Engineer: The target is the phage XkdN-like tail assembly chaperone protein (TAC) from Bacteroidota.

Target sequence: MNTQISQDQINLWKSKYKDIFKITVEDKVAYLKKPDRKILAAATAASTNNPMKFNEVILLNCWLGGDEEIKTEDSYFLGVSAKINELIEVKQAELEKL

Starting antibody Fv: VH: QVQLQESGPGLVKPSETLSLTCTVSGFSVSRYSVHWVRQAPGKGLEWLGVIYDKGKTNYNTPFTSRLTISVDTSKNQFSLKLSSVTAADTAVYYCARLEPNDEDHWGQGTLVTVSS VL: EIVLTQSPDFQSVTPKEKVTITCRASQSVYLLLHWYQQKPDQSPKLLIKHIDELESGIPSRFSGSGSGTDFTLTINSLEAEDAATYYCQQGASYPYTFGQGTKLEIK

Folding the sequences together gives this model.
């Protein structure tokens, strides 16, 4: 079965979530929304004794669609994990004592 | 509009194979996962399995030897077959689309009775 | 497999009262804990997803809370129409699982 997520579906996700990301590992793809602070807090709490749980929580809670093997197969999960932190946008701040 | 509808025979004899169809509209069967859930009379909801990606499946452990879930992309249909049924397999069977960041969509359910 | 245990199994409740239903998971389900309502002869209806996100069209008297393994569904002022069976469900790992259900009846 040769299936791909349509551009119409991608456009629908972009209208609902604004920032949509595609991660490709070999022939498998995952489409993710940007994690918010609620998701980041849950990922941080889960990672206390297992750092890989951080990426797992992000992947599961941000998942929009794609190849399920990325969630279920270790080699694909580890490949996606290398890119998970790039979904997290951090603006630089400056501190000034008055 | 997304819709799912279960169909199949309402009565199945013990030791035979239960066979159900889930006909879908409003989405391509090649792009979404479909789950099967059943509920015995007066009992709770029991997840049976899912079909995803290019026909890959994940079955609940008690059913791995008896359950087959499949898809026919030309008919926009999912199928469930459960072999060697007993009275314990009497239930309402649902097909559903359960995406974590989207609306739930459930069929109406179809009652299957296993009886001589 | 992640086992979800609800409490209580059954509760008879006076209208306008606060109702609390708990769900305990055998391991963390992160945010992927959802609540369903089911009335007789109907399909399950999603009330709350991701612990505390109320679905569109669900009355604000319903709320969810919890984290990790311990979760609560609350109905702050019970209405007669809320008589139903309630299930928690986890989507964190296959096999997906449901709690055994909590039946609410009106006194």
């Amino acid at each position: 079965m040769n299936t791909q997520i349509s551009q119409d579906q991608i456009n629908l996700w972009k209208s609902k979530y604004k920032d949509i990301f595609k991660i490709t590992v070999e022939d498998k793809v995952a489409y993710l929304k940007k994690p918010d602070r609620k998701i980041l807090a849950a990922a941080t709490a889960a990672s206390t004794n297992n750092p890989m749980k951080f990426n797992e929580v992000i992947l599961l809670n941000c998942w929009l669609g794609g190849d399920e093997e990325i969630k279920t197969e270790d080699s694909y999960f580890l490949g996606v994990s290398a890119k998970i932190n790039e979904l997290i946008e951090v603006k630089q701040a400056e501190l000034e004592k008055l | 509009q997304v819709q799912l509808q279960e169909s199949g025979p309402g009565l199945v004899k013990p030791s035979e194979t239960l066979s159900l169809t889930c006909t879908v509209s409003g989405f391509s069967v090649s792009r979404y996962s479909v789950h099967w859930v059943r509920q015995a009379p007066g009992k709770g909801l029991e997840w049976l399995g899912v079909i995803y990606d290019k026909g890959k499946t994940n079955y609940n452990t008690p059913f791995t030897s008896r359950l087959t879930i499949s898809v026919d992309t030309s008919k926009n249909q999912f199928s469930l077959k459960l072999s060697s049924v007993t009275a314990a397999d009497t239930a309402v069977y649902y097909c559903a689309r359960l995406e974590p960041n989207d609306e739930d969509h459930w069929g109406q359910g179809t009652l299957v009775t296993v009886s001589s | 497999e992640i086992v979800l245990t609800q409490s209580p199994d059954f509760q008879s409740v006076t209208p306008k009262e606060k109702v609390t239903i708990t769900c305990r998971a055998s391991q963390s389900v992160y945010l992927l804990l959802h609540w369903y309502q089911q009335k007789p002869d109907q399909s399950p209806k999603l009330l709350i997803k991701h612990i505390d996100e109320l679905e569109s069209g669900i009355p604000s008297r319903f709320s969810g809370s919890g984290s990790g393994t311990d979760f609560t569904l609350t109905i702050n002022s019970l209405e007669a129409e809320d008589a139903a069976t309630y299930y928690c469900q986890q989507g964190a790992s296959y096999p997906y699982t449901f709690g055994q259900g909590t039946k609410l009846e009106i006194k």

Analyst: The structures and binding effects are all predicted, not measured, and could be wrong.

Engineer: Numbering each chain sequentially, do heavy-chain S33->R and N101->F do anything to binding at all?

Analyst: Yes, they are predicted to weaken it. Heavy-chain N101, in CDR-H3, hydrogen-bonds to target K33 and the backbone of target N61 and W63, which a phenylalanine side chain cannot do. Heavy-chain S33 only grazes target E68. The variant has no reliable pose, so blaming those bonds is an inference. The starting design remains the parent.

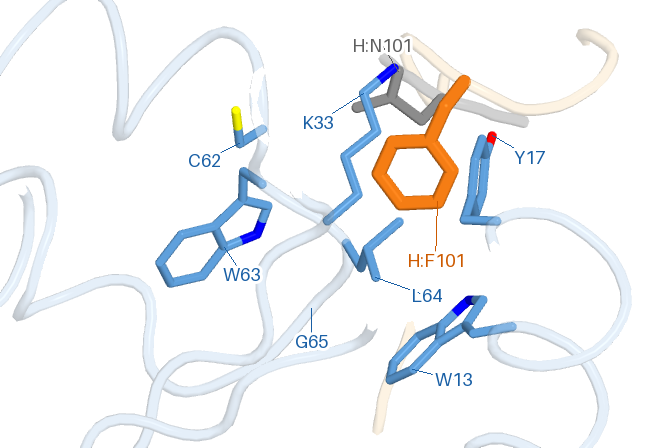
Heavy-chain N101->F is laid onto the parent's pose, with the old side chain gray, the new one orange, and target residues including Y17, K33 and W63 blue. Dashes in these pictures mark polar contacts in a single prediction; the text counts only contacts that most of the models share.

Engineer: Say whether heavy-chain K54->Y with N101->W raises binding.

Analyst: It doesn't; it lowers predicted binding. Removing heavy-chain K54, in CDR-H2, might ease repulsion from target K28, but tryptophan is a bulky substitute for an asparagine that bonds to the target's backbone. The variant cannot be placed with confidence, so the cause stays open.

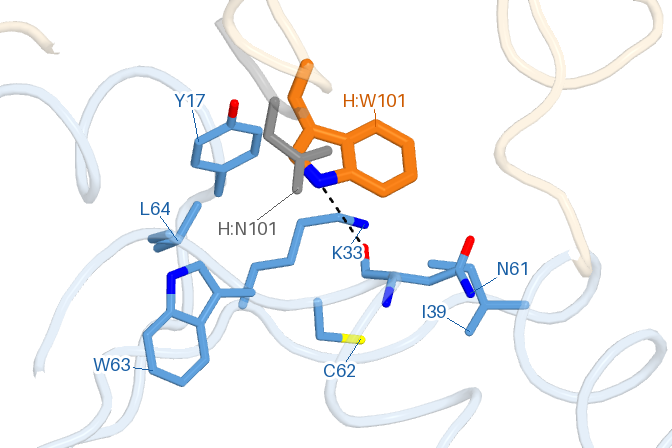
Heavy-chain N101->W is shown near target Y17, K33, N61 and W63.

Engineer: Do light-chain Y30->F and E53->V tend to improve or spoil binding?

Analyst: They tend to spoil it in the predictions. In the parent, light-chain Y30 lies against target helix residues A46, V57 and L60 and hydrogen-bonds to target K53 and E56. Light-chain E53 forms a salt bridge with target K38. The changes remove a hydroxyl and a charge, but the new contacts are too uncertain to show which matters.

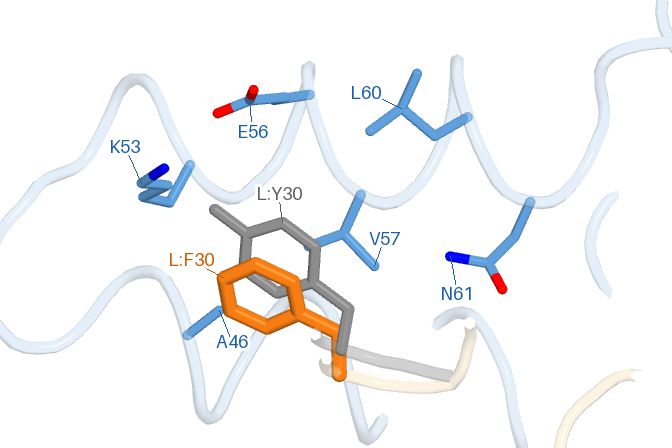
Light-chain Y30->F appears with target A46, K53, E56 and V57.

Engineer: Do heavy-chain S30->L and light-chain D52->Q weaken or strengthen the association?

Analyst: They weaken it, as modelled. Heavy-chain S30 rests on target T3, and light-chain D52, in CDR-L2, also pairs with target K38. Neutral glutamine cannot keep that salt bridge, and leucine may crowd the target's N-terminus. Without a dependable pose, both are only possibilities.

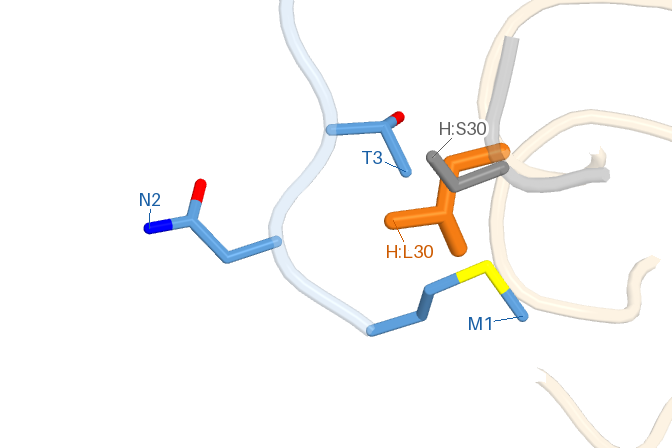
Heavy-chain S30->L is laid onto the parent's pose beside target M1, N2 and T3.

Engineer: Is the variant with heavy-chain Y52->K and K54->D a weaker or stronger partner?

Analyst: Weaker, the prediction suggests. The ring of heavy-chain Y52 lies against target E68, while heavy-chain K54 sits near target K28. Offering each target residue an opposite charge looks attractive, yet no clear binding geometry emerges. Losing the ring, or adding an acid near target D67 and E69, may outweigh any attraction.

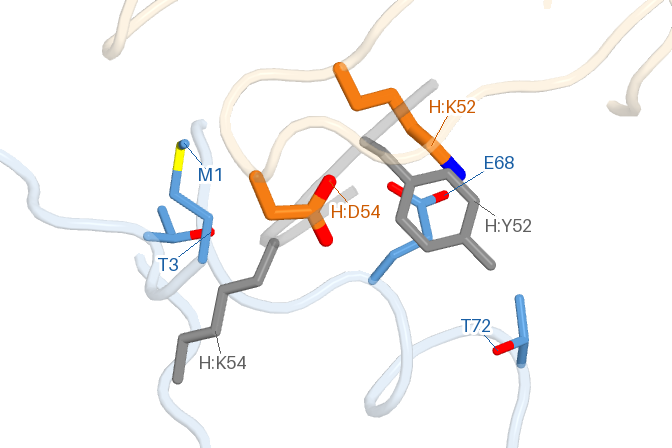
Heavy-chain Y52->K and K54->D are shown with target M1, T3, E68 and T72.

Engineer: Do light-chain Y30->F and Y94->L do anything to binding?

Analyst: Not really, the prediction is neutral. Light-chain F30 loses the tyrosine's hydrogen bonds but lies against target A46, K53 and V57. Light-chain L94 gives up a hydrogen bond to target E68 and finds no lasting contact. Those bonds seem dispensable, so F30 alone probably doesn't explain the third round. The parent stays.

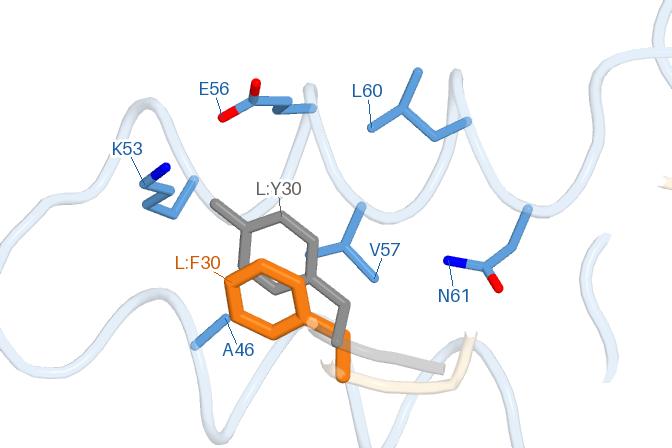
Light-chain Y30->F is drawn among target A46, K53, E56 and V57.

Engineer: Would heavy-chain E103->D with light-chain A92->W improve or spoil binding?

Analyst: It is predicted to improve it greatly. Light-chain A92, in CDR-L3, hardly reaches target L60, whereas tryptophan spreads across target K53, E56, V57 and L60. Covering the nonpolar parts of that helix face with a broad ring is a plausible source of the gain. Heavy-chain position 103 goes from no stable contact to brushing target K16. This round doesn't separate the changes, and both enter the new parent.

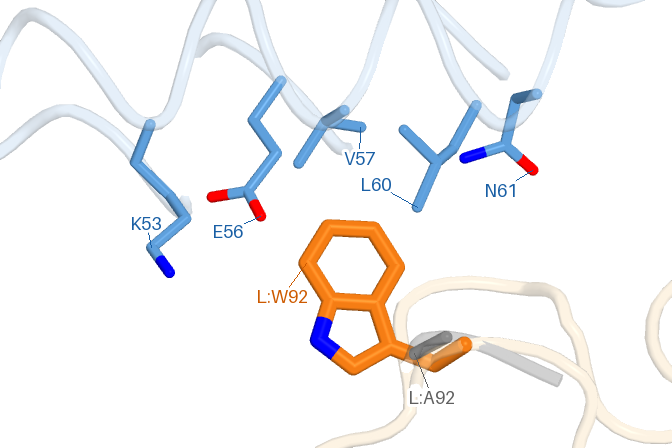
Light-chain A92->W is shown with target K53, E56, V57 and L60.

Engineer: Do heavy-chain R31->D and D53->T weaken or strengthen the association?

Analyst: They strengthen the computed association, and the pose shifts. In the parent, heavy-chain R31 contacts target Q4 and I5 and forms a salt bridge with target D67. Aspartate instead hydrogen-bonds to the side chain and backbone of target S6 and leans on target Q9. Heavy-chain D53 bonds to the target's backbone but sits close to its acidic D67 and E69. Threonine rests on target I5 and presumably relieves that repulsion. Both changes carry forward.

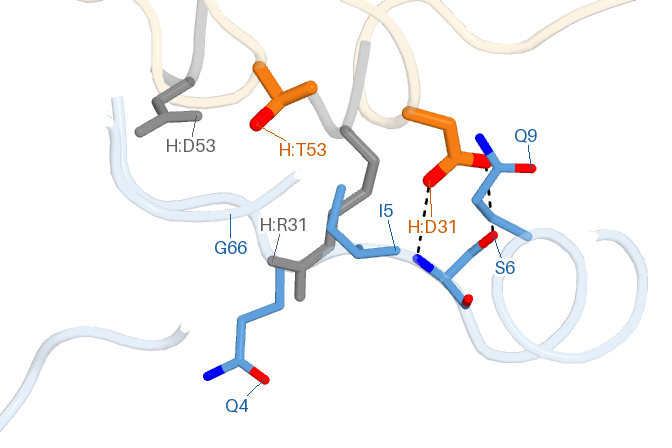
Heavy-chain R31->D and D53->T appear near target I5, S6 and Q9, with the old binder laid onto the new pose.

Engineer: Do heavy-chain T53->V and N101->L make a weaker or stronger partner?

Analyst: A weaker one, by prediction. Heavy-chain L101 keeps its backbone bond to target Y17 and touches target K33, C62 and L64, but the asparagine's side-chain hydrogen bonds are gone. Heavy-chain V53 leaves target I5 and only skims target M1, T3 and G66. Nonpolar side chains of similar size seem a poor trade at one or both sites.

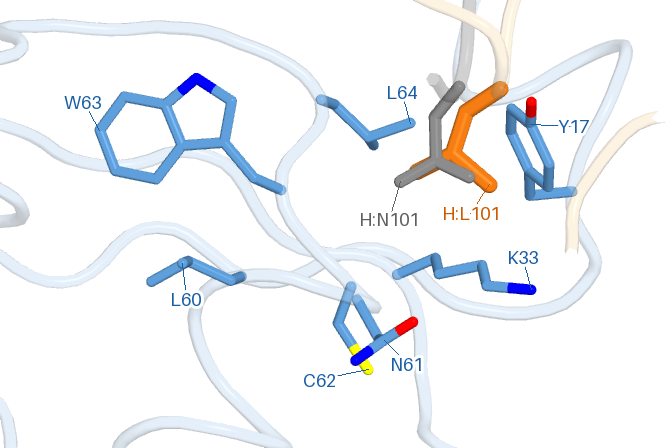
Heavy-chain N101->L is shown among target Y17, K33, C62 and L64.

Engineer: Say whether heavy-chain Y52->F with K54->S raises binding.

Analyst: It does, in the predictions. Heavy-chain F52 lies on target E68 just as tyrosine does. Heavy-chain S54 gives up the lysine's salt bridge to target D67 and settles against target N2, while heavy-chain T53 gains a hydrogen bond to target T3. CDR-H2 may fit the target's N-terminal loop better this way, though neither change can take sole credit. This becomes the parent.

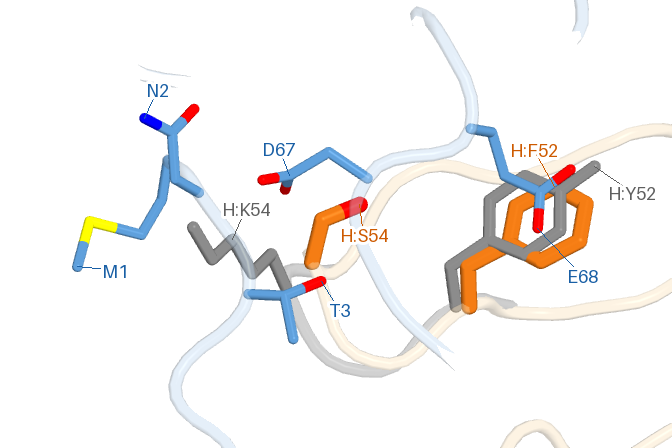
Heavy-chain Y52->F and K54->S are drawn with target N2, T3, D67 and E68.

Engineer: Do heavy-chain T53->S and light-chain E53->M tend to improve or spoil binding?

Analyst: They seem to do neither, as modelled. Heavy-chain S53 keeps the hydrogen bond to target T3 but loses contact with target I5. Light-chain M53 only grazes target K38, so the glutamate's salt bridge looks expendable here, perhaps because light-chain D52 still pairs with that lysine. Neither change is kept.

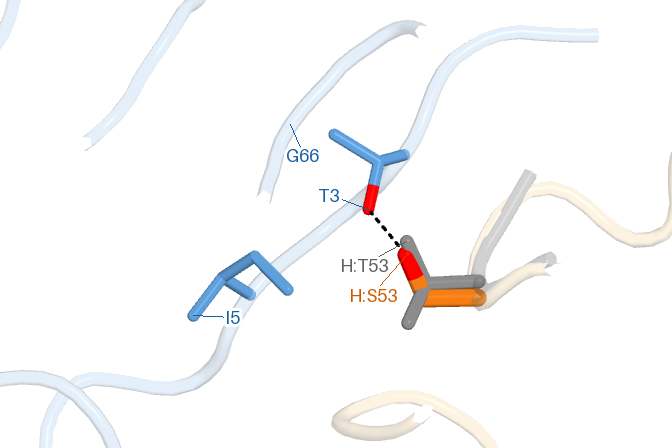
Heavy-chain T53->S appears beside target T3, I5 and G66.

Engineer: Do heavy-chain N101->I and light-chain W92->I weaken or strengthen the association?

Analyst: They are predicted to weaken it sharply. Isoleucine offers neither the amide that bonds to target K33, N61 and W63 nor the flat ring that covers target E56, V57 and L60. Two anchors probably go at once, although there is no trustworthy pose to confirm it.

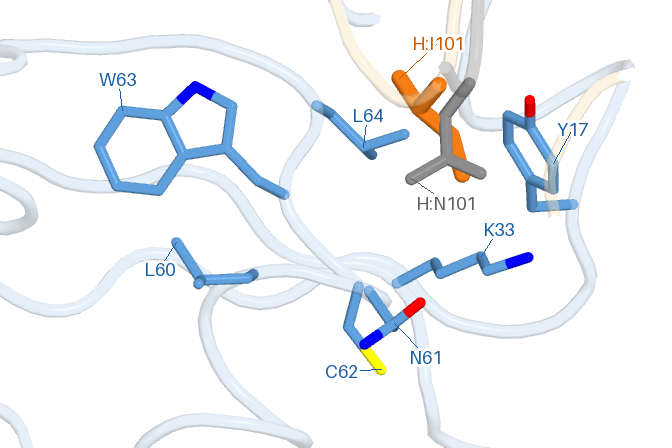
Heavy-chain N101->I is shown near target Y17, K33, N61 and W63.

Engineer: Is the variant with heavy-chain F52->L and light-chain W92->A a weaker or stronger partner?

Analyst: Weaker, it appears from the prediction. Heavy-chain L52 still touches target E68, but light-chain A92 leaves target E56 and V57 and scarcely reaches target L60. Light-chain Y30 picks up contact with that leucine, apparently without making up the difference. The missing tryptophan is the likelier cause, though it isn't isolated.

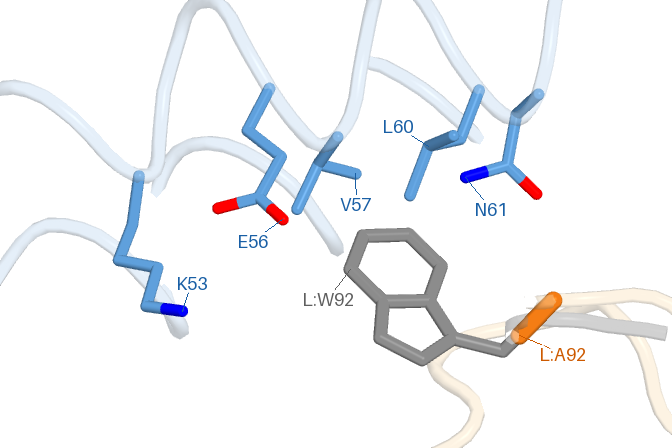
Light-chain W92->A is drawn with target E56, V57 and L60.

Engineer: Do heavy-chain D103->E and light-chain L32->V do anything to binding at all?

Analyst: Not really, computed binding is about the same. Heavy-chain D103 forms a salt bridge with target K16 in this parent, and glutamate merely brushes it. Light-chain L32 rests on target L60 and N61, while the shorter valine just reaches the latter. Both losses seem tolerable, which also points toward tryptophan as the main contributor in the seventh round. The parent stays.

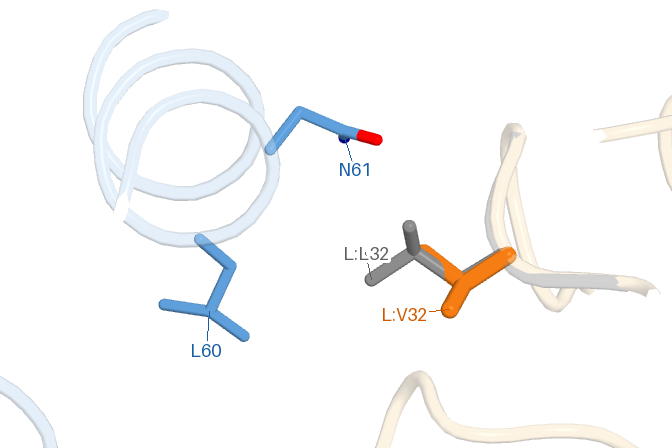
Light-chain L32->V appears beside target L60 and N61.

Engineer: Would heavy-chain D31->S with light-chain W92->A improve or spoil binding?

Analyst: It is expected to spoil it badly. Heavy-chain S31 loses the contacts with target S6 and Q9 and bonds to the backbone of target Q4 instead. Light-chain A92 again uncovers the helix face. The pose shifts, and heavy-chain K56 swaps its salt bridge from target E69 to E73. The drop exceeds that of the other W92->A round, suggesting that heavy-chain D31 matters too.

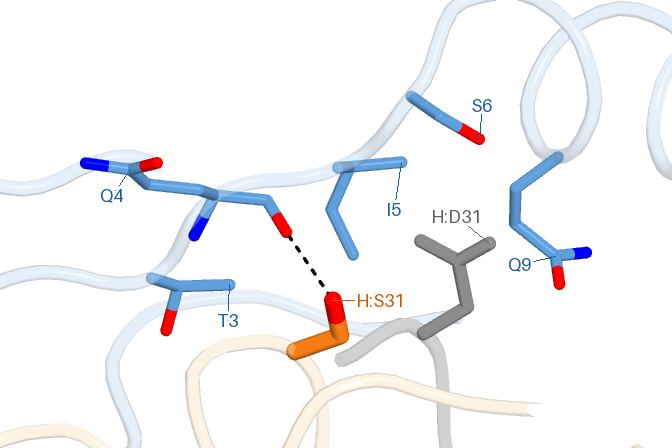
Heavy-chain D31->S is shown with target Q4, S6 and Q9.

Engineer: Do heavy-chain S54->T and N101->T weaken or strengthen the association?

Analyst: They weaken the modelled association. Heavy-chain T54 adds target M1 and T3 to the serine's contact with N2. Heavy-chain T101 bonds through its backbone to target K16 and Y17 and touches target L64, but loses the bonds to target K33, N61 and W63. Polarity alone may be insufficient there without the reach and geometry of an amide.

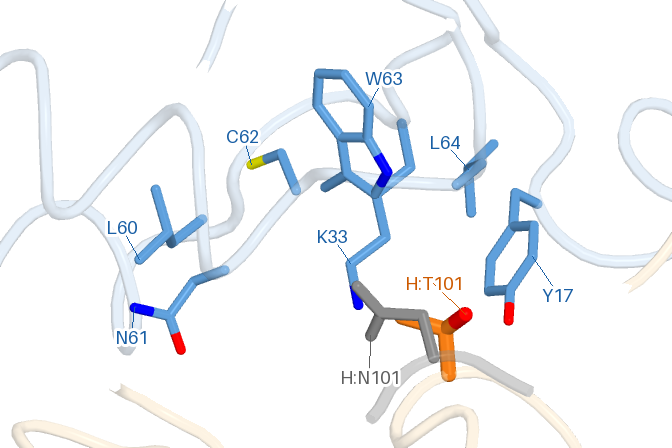
Heavy-chain N101->T is drawn among target Y17, K33, W63 and L64.

Engineer: Do heavy-chain F52->G and light-chain Y30->R make a weaker or stronger partner?

Analyst: Weaker, according to the prediction. Without its ring, heavy-chain position 52 hardly meets target E68. Light-chain R30 keeps the tyrosine's contacts with target A46 and V57 but brings a positive charge close to target K53. Lost packing, repulsion or both could be responsible.

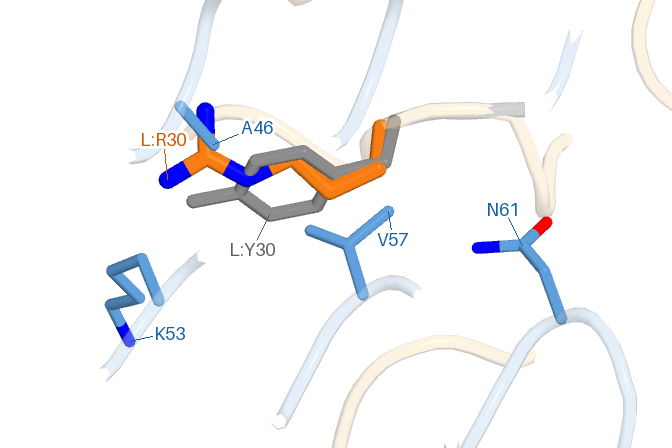
Light-chain Y30->R appears with target A46, K53 and V57.

Engineer: Do heavy-chain Y32->S and S54->N do anything to binding?

Analyst: Not really, they are predicted to be neutral together. Heavy-chain S32 loses the tyrosine's hydrogen bond and packing with target Q9. Heavy-chain N54 stays against target N2 and adds hydrogen bonds to target D67 and E69. A loss and a gain may cancel, or both may be small. Neither change is kept.

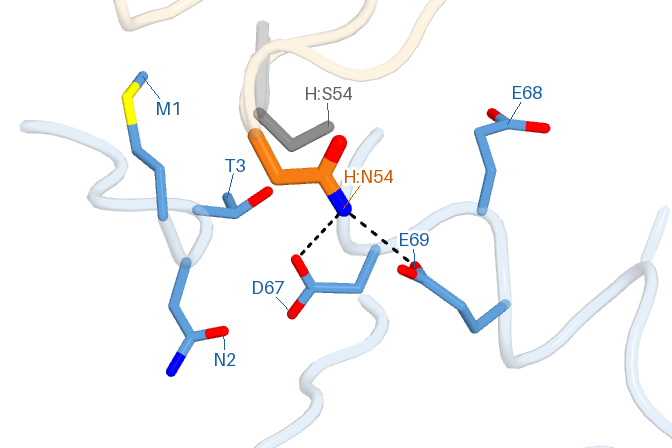
Heavy-chain S54->N is shown near target N2, D67 and E69.

Engineer: Which design comes out best overall?

Analyst: The parent from the tenth round, which is predicted to bind far better than the start and has a confidently modelled interface. It carries heavy-chain R31->D, Y52->F, D53->T, K54->S and E103->D, plus light-chain A92->W.

Its sequence: VH: QVQLQESGPGLVKPSETLSLTCTVSGFSVSDYSVHWVRQAPGKGLEWLGVIFTSGKTNYNTPFTSRLTISVDTSKNQFSLKLSSVTAADTAVYYCARLEPNDDDHWGQGTLVTVSS VL: EIVLTQSPDFQSVTPKEKVTITCRASQSVYLLLHWYQQKPDQSPKLLIKHIDELESGIPSRFSGSGSGTDFTLTINSLEAEDAATYYCQQGWSYPYTFGQGTKLEIK

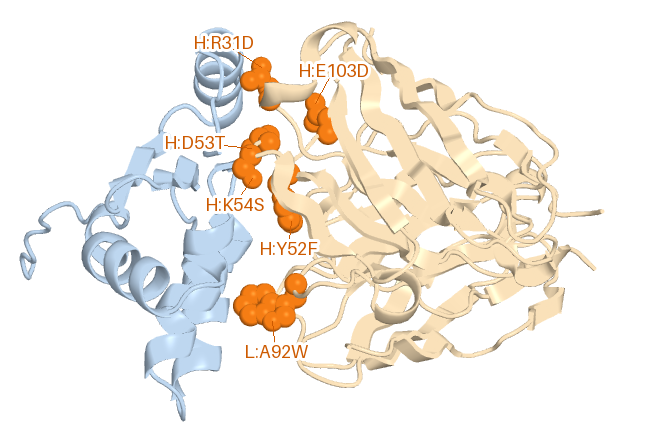
The whole final complex shows the target in pale blue and the binder in pale orange, with side chains that differ from the start as orange spheres.

Engineer: What does this target want from a binder?

Analyst: The changes come in pairs, so preferences at single positions are inferred. The predictions favor a broad aromatic side chain, tryptophan, at light-chain 92 over target E56, V57 and L60, with tyrosine or phenylalanine nearby at light-chain 30. They favor asparagine at heavy-chain 101, bonding to target K33 and the backbone of target N61 and W63. Every variant that replaces it, whether with an aromatic, an aliphatic or threonine, fares worse.

Along the target's N-terminal stretch, they favor aspartate at heavy-chain 31 and small, neutral, polar side chains at heavy-chain 53 and 54, with a ring at heavy-chain 52 against target E68. The best design also keeps heavy-chain K56 paired with target E69, and light-chain L31 and D52 against target K38. There appears to be more freedom at heavy-chain 103 and light-chain 32 and 94.

They disfavor shrinking light-chain 92, losing the amide at heavy-chain 101, putting acids in CDR-H2 near target D67 and E69, and placing a positive charge beside target K53.